How does an antibody grip a helical surface where acidic side chains lie right beside oily ones? The target here, the lactose-specific EIIA component of the PTS system, poses that problem: covering its nonpolar patches also takes water away from nearby charges.

Target sequence: MNREEMTLLGFEIVAYAGDARSKLLEALKAAENGDFAKADSLVVEAGSCIAEAHSSQTGMLAREASGEELPYSVTMMHGQDHLMTTILLKDVIHHLIELYKRGAK

Starting antibody Fv, heavy and light variable domains: VH: QVQLQQSGPRLVRPSQTLSLTCAISGDSVSNFNVFWNWIRQSPSRGLEWLGYTAFFGGEYNDYAVSVKSRITVNPDTSRNQFTLQLNSVTPEDTALYYCARRKSGGPLDYWGQGTLVTVSS VL: QSALTQPASVSGSPGQSITISCTGTSSEIGDHTRVSWYQQHPDKAPKVLLYYVKFRASGVSSRFSGSKSGNTASLTISGLQAEDQADYHCSSLLEYFRSVFGGGTKLTVL

Modelled complex:
Amino acid sequence: MNREEMTLLGFEIVAYAGDARSKLLEALKAAENGDFAKADSLVVEAGSCIAEAHSSQTGMLAREASGEELPYSVTMMHGQDHLMTTILLKDVIHHLIELYKRGAK
Amino acid sequence: QVQLQQSGPRLVRPSQTLSLTCAISGDSVSNFNVFWNWIRQSPSRGLEWLGYTAFFGGEYNDYAVSVKSRITVNPDTSRNQFTLQLNSVTPEDTALYYCARRKSGGPLDYWGQGTLVTVSS
Amino acid sequence: QSALTQPASVSGSPGQSITISCTGTSSEIGDHTRVSWYQQHPDKAPKVLLYYVKFRASGVSSRFSGSKSGNTASLTISGLQAEDQADYHCSSLLEYFRSVFGGGTKLTVL
């Protein structure tokens, strides 16, 4: 694997993590407006996007563990940052939506 | 609402270059994490992905192996459109050509109307 | 390039359920969930039905459902209606956002 290929994999992670983040933020907006069915649906969709990004990361770990040298890429590091912060948002989103549910009159 | 409007010649002679344009409304060709694709369809072959242009801070392009030596897909940010150029065409390139949008890793959610291109003497 | 394998045609009567298969390699289908299904009526562009194997696009009836097992993705249409008569295409999103399509399935509603 060369640096260009690693950078393209980084873009994949950015793409899937970014899509997931947008869906999670949209879910919070839906919950703020009382549309909890839409909010829950968007969180489920975001989970699929995160799973795709995480699968790419797991695949790279398996290649490194098998002895393949993986080149450094700033874009890949950026993708990992996007994925980790998006996973954190997903881990807490459920609590944020619950707060909106409890605040509804 | 996103709309994709195709234009270009419908008859091309063998060995010439097929050129098609896809004009975008309701979105921007340079939007981050959006892929602008060309796909073709023929009766003997189903749908066949040809390539895309996308922006991730800079322009990135990728193409199907079967056409990689002959194809270019270019964005035009000033006109908010993207183009297909397929060089050295043969009758086997006769097909219905579509442009389509992919947002991130999602589906091809918006398609152009299609352009039937005939490659013939 | 490989095309995903779909049956060339399927048929069913109104009210019945039918299933269209889409088979590829592990890298094409088995190892990920980036599978989509498109409906195409005559002289129309394809329209997305399902994405990520099973999520329905906006406005798509719950009669359309999707699943995946091993290297085979499936589209199921329940309660067949005359307007379901169309071509159906599966697609997989590969590494580097490269797409591959199945050969297409013509559905006839009897």

None of these binders has been made or tested, so all structures and binding effects are predictions. Residues are numbered sequentially along each chain, not by an antibody scheme. Each round makes one swap in the parent, the best design so far.

## Round 1: light-chain 97

Q: If the light chain carried F to W at position 97, would predicted binding get stronger?

A: No, it would weaken, so the parent stays. In CDR-L3, F97 rests against target E12 and A15. The variant cannot be placed reliably on the target, but one plausible cause is that the double ring is too bulky.

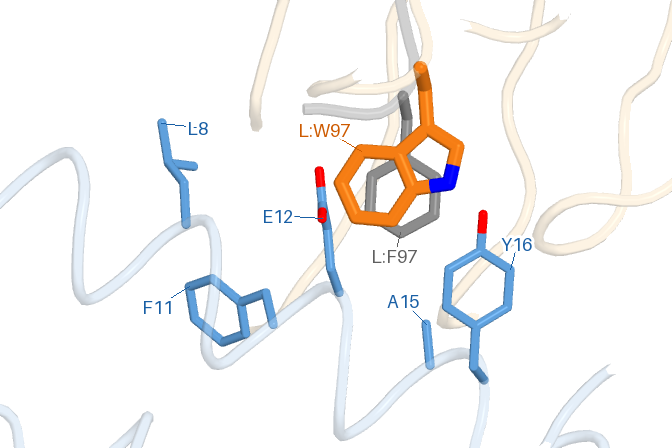
Light-chain F to W at position 97, with the old side chain gray, the new one orange, and target residues, including E12 and A15, blue. The close-ups each come from a single predicted structure, whose polar contacts are dashed; some don't hold up in repeat predictions, and the text doesn't count them.

## Round 2: light-chain 32

Q: Is light-chain H to K at position 32 best sorted as stronger binder, weaker binder or no change?

A: Weaker binder, by prediction, and the swap is dropped. H32 in CDR-L1 only grazes target E52. Lysine could in principle pair with that acid, but the variant's binding geometry is uncertain, leaving the loss unexplained.

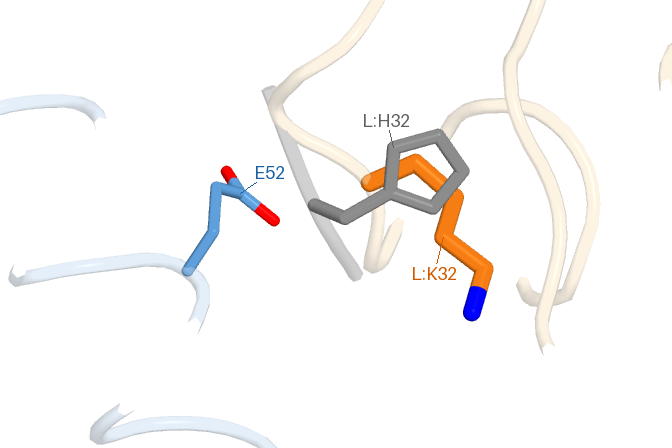
Light-chain H to K at position 32, overlaid on the parent's pose beside target E52.

## Round 3: heavy-chain 33

Q: Judge heavy-chain N to L at position 33: does predicted binding drop?

A: No, it climbs sharply, and this variant becomes the parent. N33 in CDR-H1 touches target A15 and hydrogen-bonds to its backbone. Leucine gives up that bond but nestles against F11, V14 and A15, a nonpolar patch that probably suits it better than an amide. Elsewhere, heavy-chain F56 gains contact with target L8, and heavy-chain S104 gains a hydrogen bond to target D19.

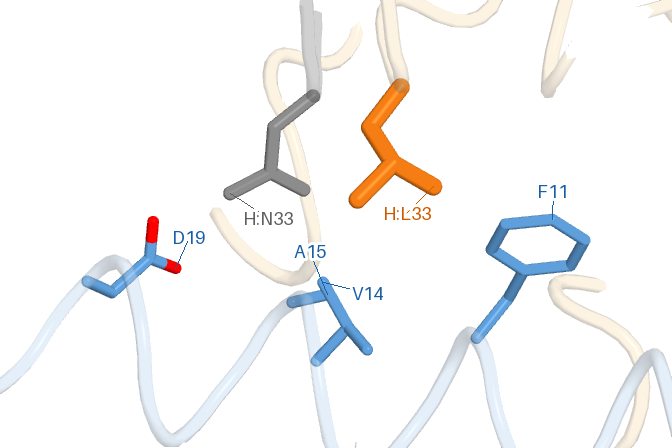
Heavy-chain N to L at position 33, with target F11, V14, A15 and D19.

## Round 4: light-chain 55

Q: Does light-chain F to Y at position 55 leave predicted binding unchanged?

A: Yes, essentially, so F55 stays. This CDR-L2 ring lies against target V44, E45 and S48. Tyrosine loses the V44 contact and adds a hydrogen bond to S48, apparently an even trade.

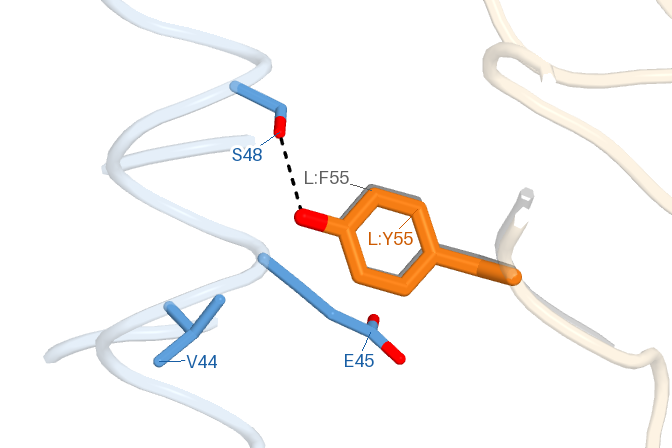
Light-chain F to Y at position 55, with target V44, E45 and S48.

## Round 5: light-chain 51

Q: Is computed binding lower or higher after light-chain Y to H at position 51?

A: Neither; it is about the same, and the parent stands. Both side chains at this framework position hydrogen-bond to target E45, which may be why either serves.

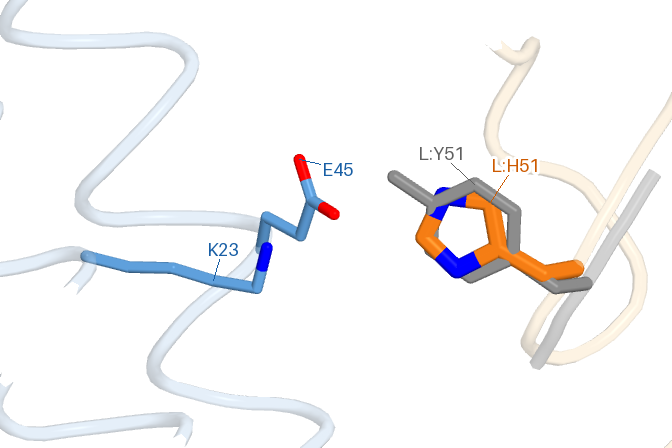
Light-chain Y to H at position 51, with target K23 and E45.

## Round 6: light-chain 97

Q: With light-chain F to Y at position 97, would binding get stronger?

A: No, it is predicted to weaken greatly, so F97 remains. In the current parent, its ring contacts target F11, E12 and A15. The tyrosine variant has no dependable bound structure; perhaps the added hydroxyl finds neither room nor a partner.

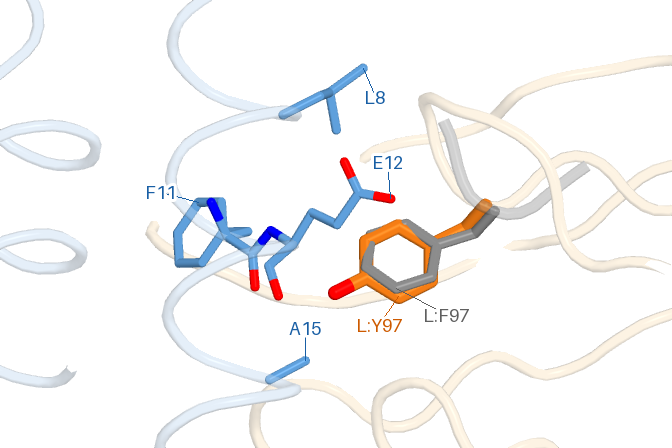
Light-chain F to Y at position 97, with target F11, E12 and A15.

## Round 7: light-chain 34

Q: Which bin fits light-chain R to L at position 34: stronger, weaker or no change?

A: A much weaker predicted binder, which is set aside. R34 in CDR-L1 lies against target Y16 and E52, hydrogen-bonding to the first and forming a salt bridge with the second. How the variant sits is unclear, but leucine's side chain can make neither polar link, a likely cause.

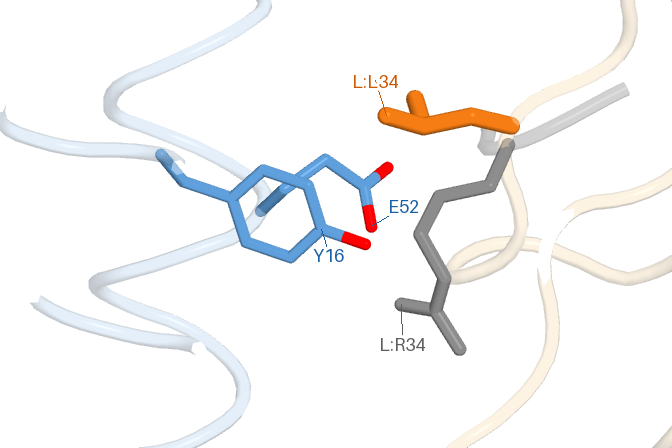
Light-chain R to L at position 34, with target Y16 and E52.

## Round 8: light-chain 55

Q: Consider light-chain F to K at position 55: does modelled binding drop?

A: Yes, steeply, and the parent is kept. The ring that covers target V44, E45 and S48 is gone, and no trustworthy arrangement emerges. A positive charge near E45 seems a poor substitute for a broad, flat surface.

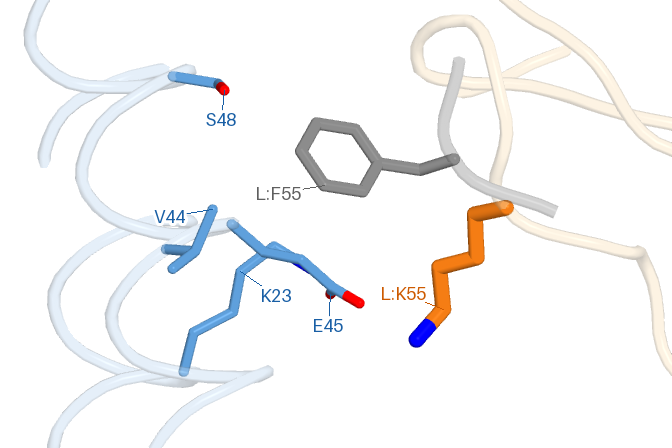
Light-chain F to K at position 55, with target K23, V44, E45 and S48.

## Round 9: heavy-chain 105

Q: Does heavy-chain G to S at position 105 leave binding unchanged?

A: No, predicted binding goes up, and the swap is carried forward. G105 in CDR-H3 only brushes target A15, Y16 and D19. Serine settles against Y16 and hydrogen-bonds to D19 through both backbone and side chain. Its small hydroxyl appears well suited to that carboxylate.

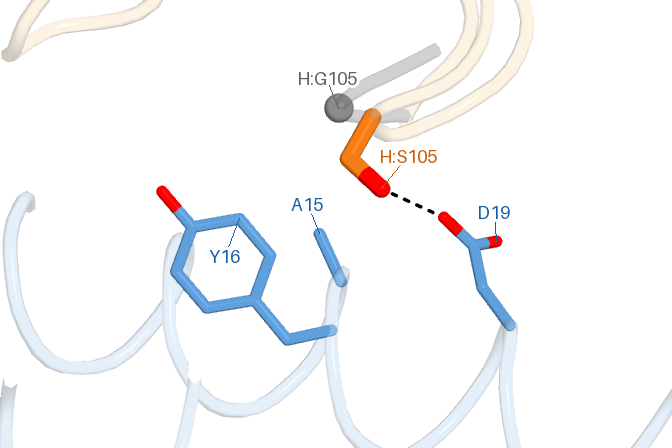
Heavy-chain G to S at position 105, with target A15, Y16 and D19.

## Round 10: light-chain 55

Q: Is predicted binding lower or higher after light-chain F to H at position 55?

A: Lower, so F55 stays. Histidine still meets target V44 and E45, but replaces packing against S48 with a hydrogen bond. The smaller, more polar ring probably covers this stretch of helix less well.

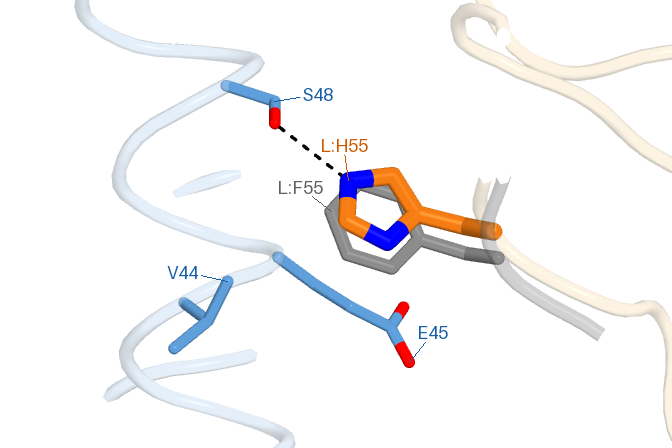
Light-chain F to H at position 55, with target V44, E45 and S48.

## Round 11: light-chain 97

Q: Would light-chain F to R at position 97 strengthen binding?

A: No, computed binding would fall sharply, and the swap is discarded. Arginine gains a salt bridge and a backbone hydrogen bond to target E12, but loses the ring's contacts with F11 and A15. Heavy-chain F32 also parts from target V14, and light-chain Y52 from target E52. The charge pair apparently cannot repay the lost packing.

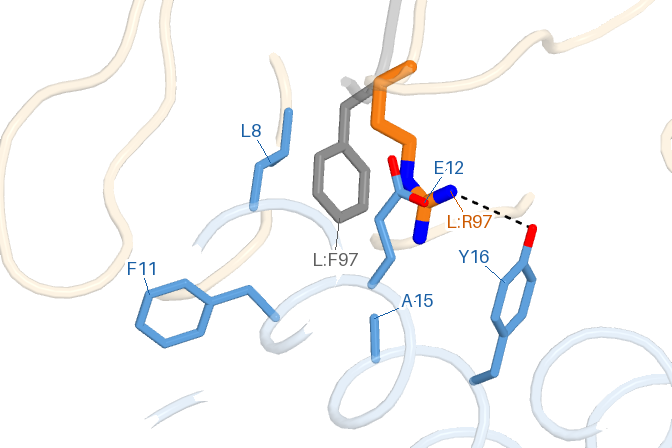
Light-chain F to R at position 97, with target F11, E12 and A15.

## Round 12: light-chain 55

Q: Stronger binder, weaker binder or no change: where does light-chain F to L at position 55 belong?

A: Weaker binder, as modelled, so the parent stands. Leucine keeps contact with target E45 but loses V44 and S48, while light-chain Y51 shifts its hydrogen bond from target E45 to K23. Being nonpolar seems insufficient without the ring's reach.

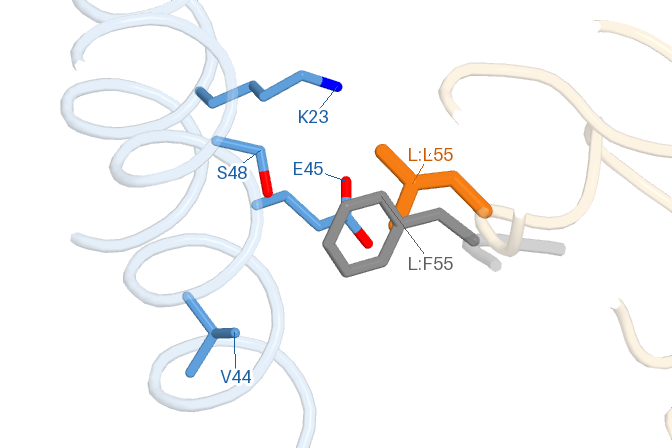
Light-chain F to L at position 55, with target K23, V44, E45 and S48.

## Round 13: heavy-chain 56

Q: Judge heavy-chain F to L at position 56: does predicted binding drop?

A: No, it climbs, giving a new parent. F56 in CDR-H2 touches target L8 and F11, whereas leucine touches only F11. The contacts alone do not explain the gain, though a smaller nonpolar side chain may fit with less strain.

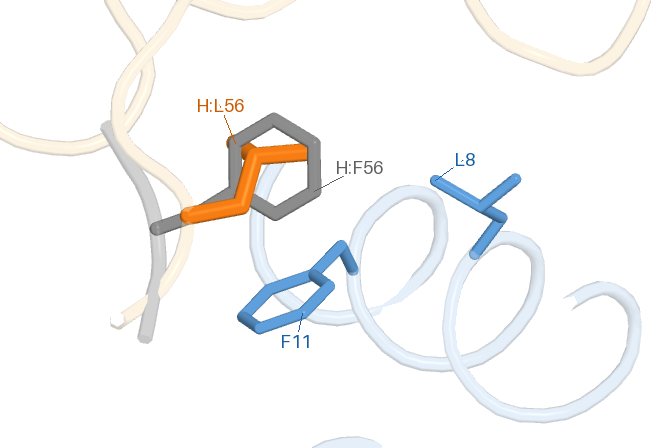
Heavy-chain F to L at position 56, with target L8 and F11.

## Round 14: heavy-chain 105

Q: Is binding unchanged by heavy-chain S to V at position 105?

A: No, it is predicted to go down, so S105 stays. Valine contacts target A15 as well as Y16, but serine's hydrogen bonds to D19 vanish, probably the main cost. Heavy-chain F32 and L33 also lose target V14, and light-chain R34 loses its packing against target E52.

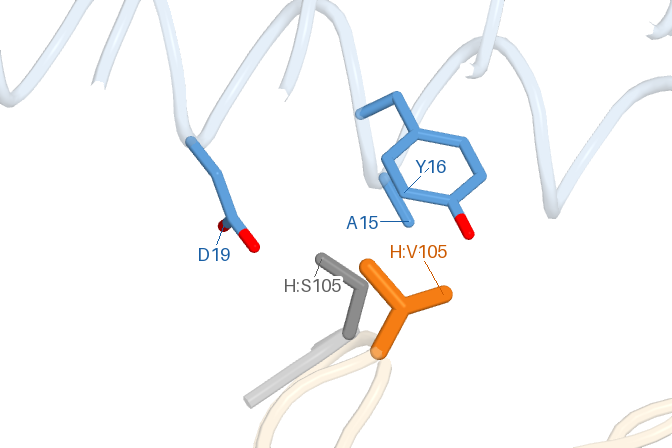
Heavy-chain S to V at position 105, with target A15, Y16 and D19.

## Round 15: heavy-chain 56

Q: Is modelled binding lower or higher after heavy-chain L to W at position 56?

A: Much lower, and L56 is retained. Tryptophan reaches target L8 in addition to F11, as phenylalanine does. Leucine, phenylalanine and tryptophan fare progressively worse as they grow, which suggests that crowding outweighs the extra contact.

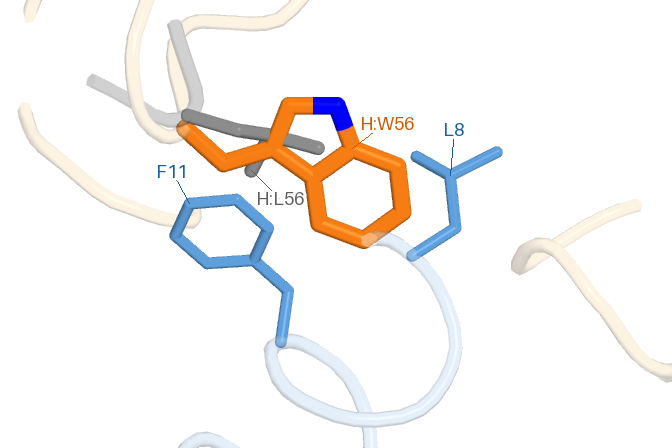
Heavy-chain L to W at position 56, with target L8 and F11.

## Round 16: light-chain 34

Q: If the light chain carried R to K at position 34, would binding get stronger?

A: No, it is expected to stay about the same, so R34 remains. Lysine preserves the hydrogen bond to target Y16 and the packing against Y16 and E52, without the salt bridge. Given leucine's result, a long, positively charged donor seems to matter more than that particular bridge.

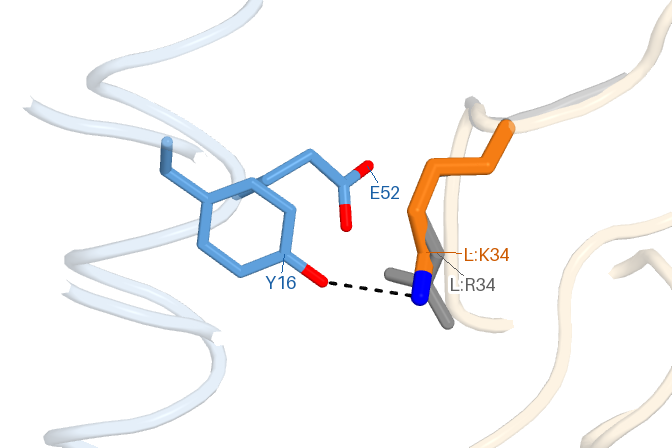
Light-chain R to K at position 34, with target Y16 and E52.

## Round 17: heavy-chain 105

Q: Sort heavy-chain S to A at position 105: stronger, weaker or no change?

A: Weaker in the prediction, and the parent is kept. Alanine still touches target Y16 but makes no hydrogen bond to D19. Since it is serine minus the hydroxyl, this points to the D19 bonding as serine's advantage.

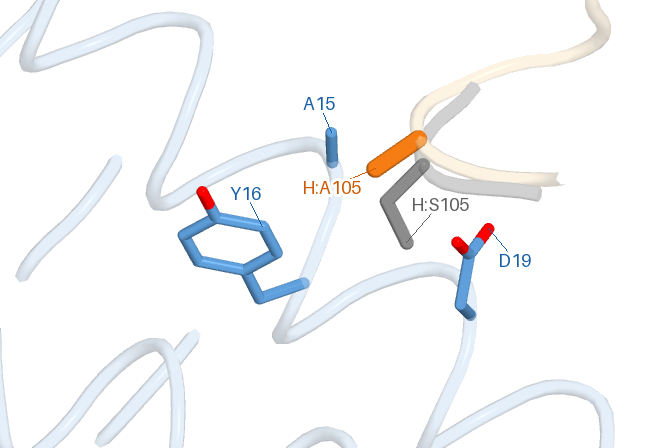
Heavy-chain S to A at position 105, with target A15, Y16 and D19.

## Round 18: heavy-chain 32

Q: Consider heavy-chain F to Y at position 32: does computed binding drop?

A: No, it holds steady, and F32 stays. This CDR-H1 ring contacts target F11 and V14, while tyrosine keeps only F11. An aromatic ring against F11 may be enough here.

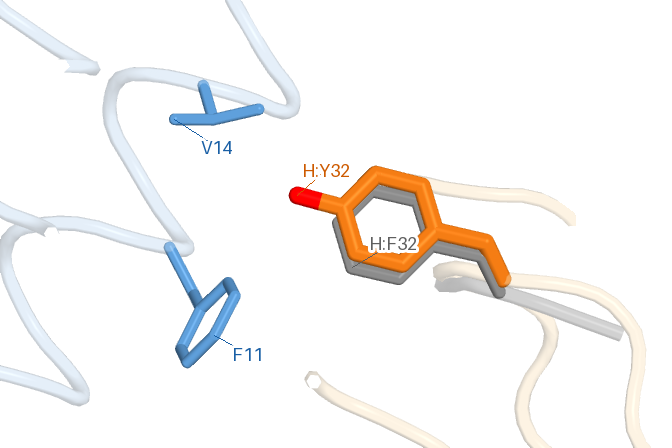
Heavy-chain F to Y at position 32, with target F11 and V14.

## What this target wants

The best design carries three heavy-chain swaps: N to L at position 33, F to L at position 56 and G to S at position 105. It is predicted to bind far better than the start, and its interface is modelled with confidence.

Final sequence: VH: QVQLQQSGPRLVRPSQTLSLTCAISGDSVSNFLVFWNWIRQSPSRGLEWLGYTAFLGGEYNDYAVSVKSRITVNPDTSRNQFTLQLNSVTPEDTALYYCARRKSSGPLDYWGQGTLVTVSS VL: QSALTQPASVSGSPGQSITISCTGTSSEIGDHTRVSWYQQHPDKAPKVLLYYVKFRASGVSSRFSGSKSGNTASLTISGLQAEDQADYHCSSLLEYFRSVFGGGTKLTVL

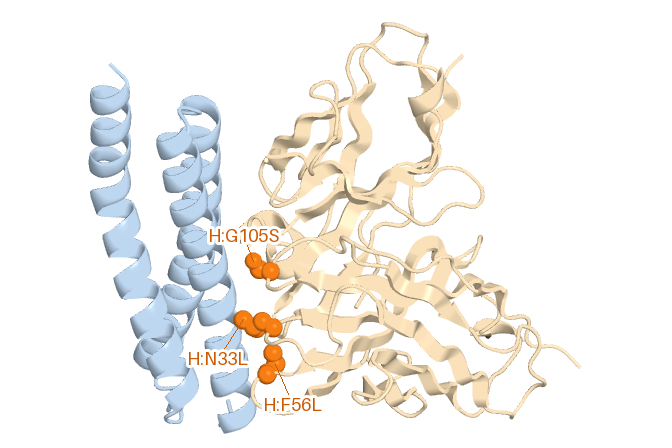
The whole final complex, with the target pale blue, the binder pale orange and the side chains that differ from the start as orange spheres.

Over target F11, V14 and A15, the predictions favor nonpolar side chains of suitable size: leucine at heavy-chain 33 and 56, phenylalanine at light-chain 97, and phenylalanine at heavy-chain 32, where tyrosine also serves. Along target V44, E45 and S48, they favor a six-membered aromatic ring at light-chain 55.

The polar residues call for well-placed hydrogen bonds. Serine at heavy-chain 105 joins its neighbor S104 in engaging target D19, arginine or lysine at light-chain 34 spans target Y16 and E52, and tyrosine or histidine at light-chain 51 meets target E45. Heavy-chain Y60 and light-chain T33, Y52 and Y96 also line the modelled interface, though, as with heavy-chain S104, no swap tests them.

The predictions argue against extra bulk at heavy-chain 56 or light-chain 97, and against removing the side-chain donors at heavy-chain 105 or light-chain 34. They also discourage adding positive charge merely because the surface is acidic: at light-chain 32, 55 and 97, doing so lowers predicted binding.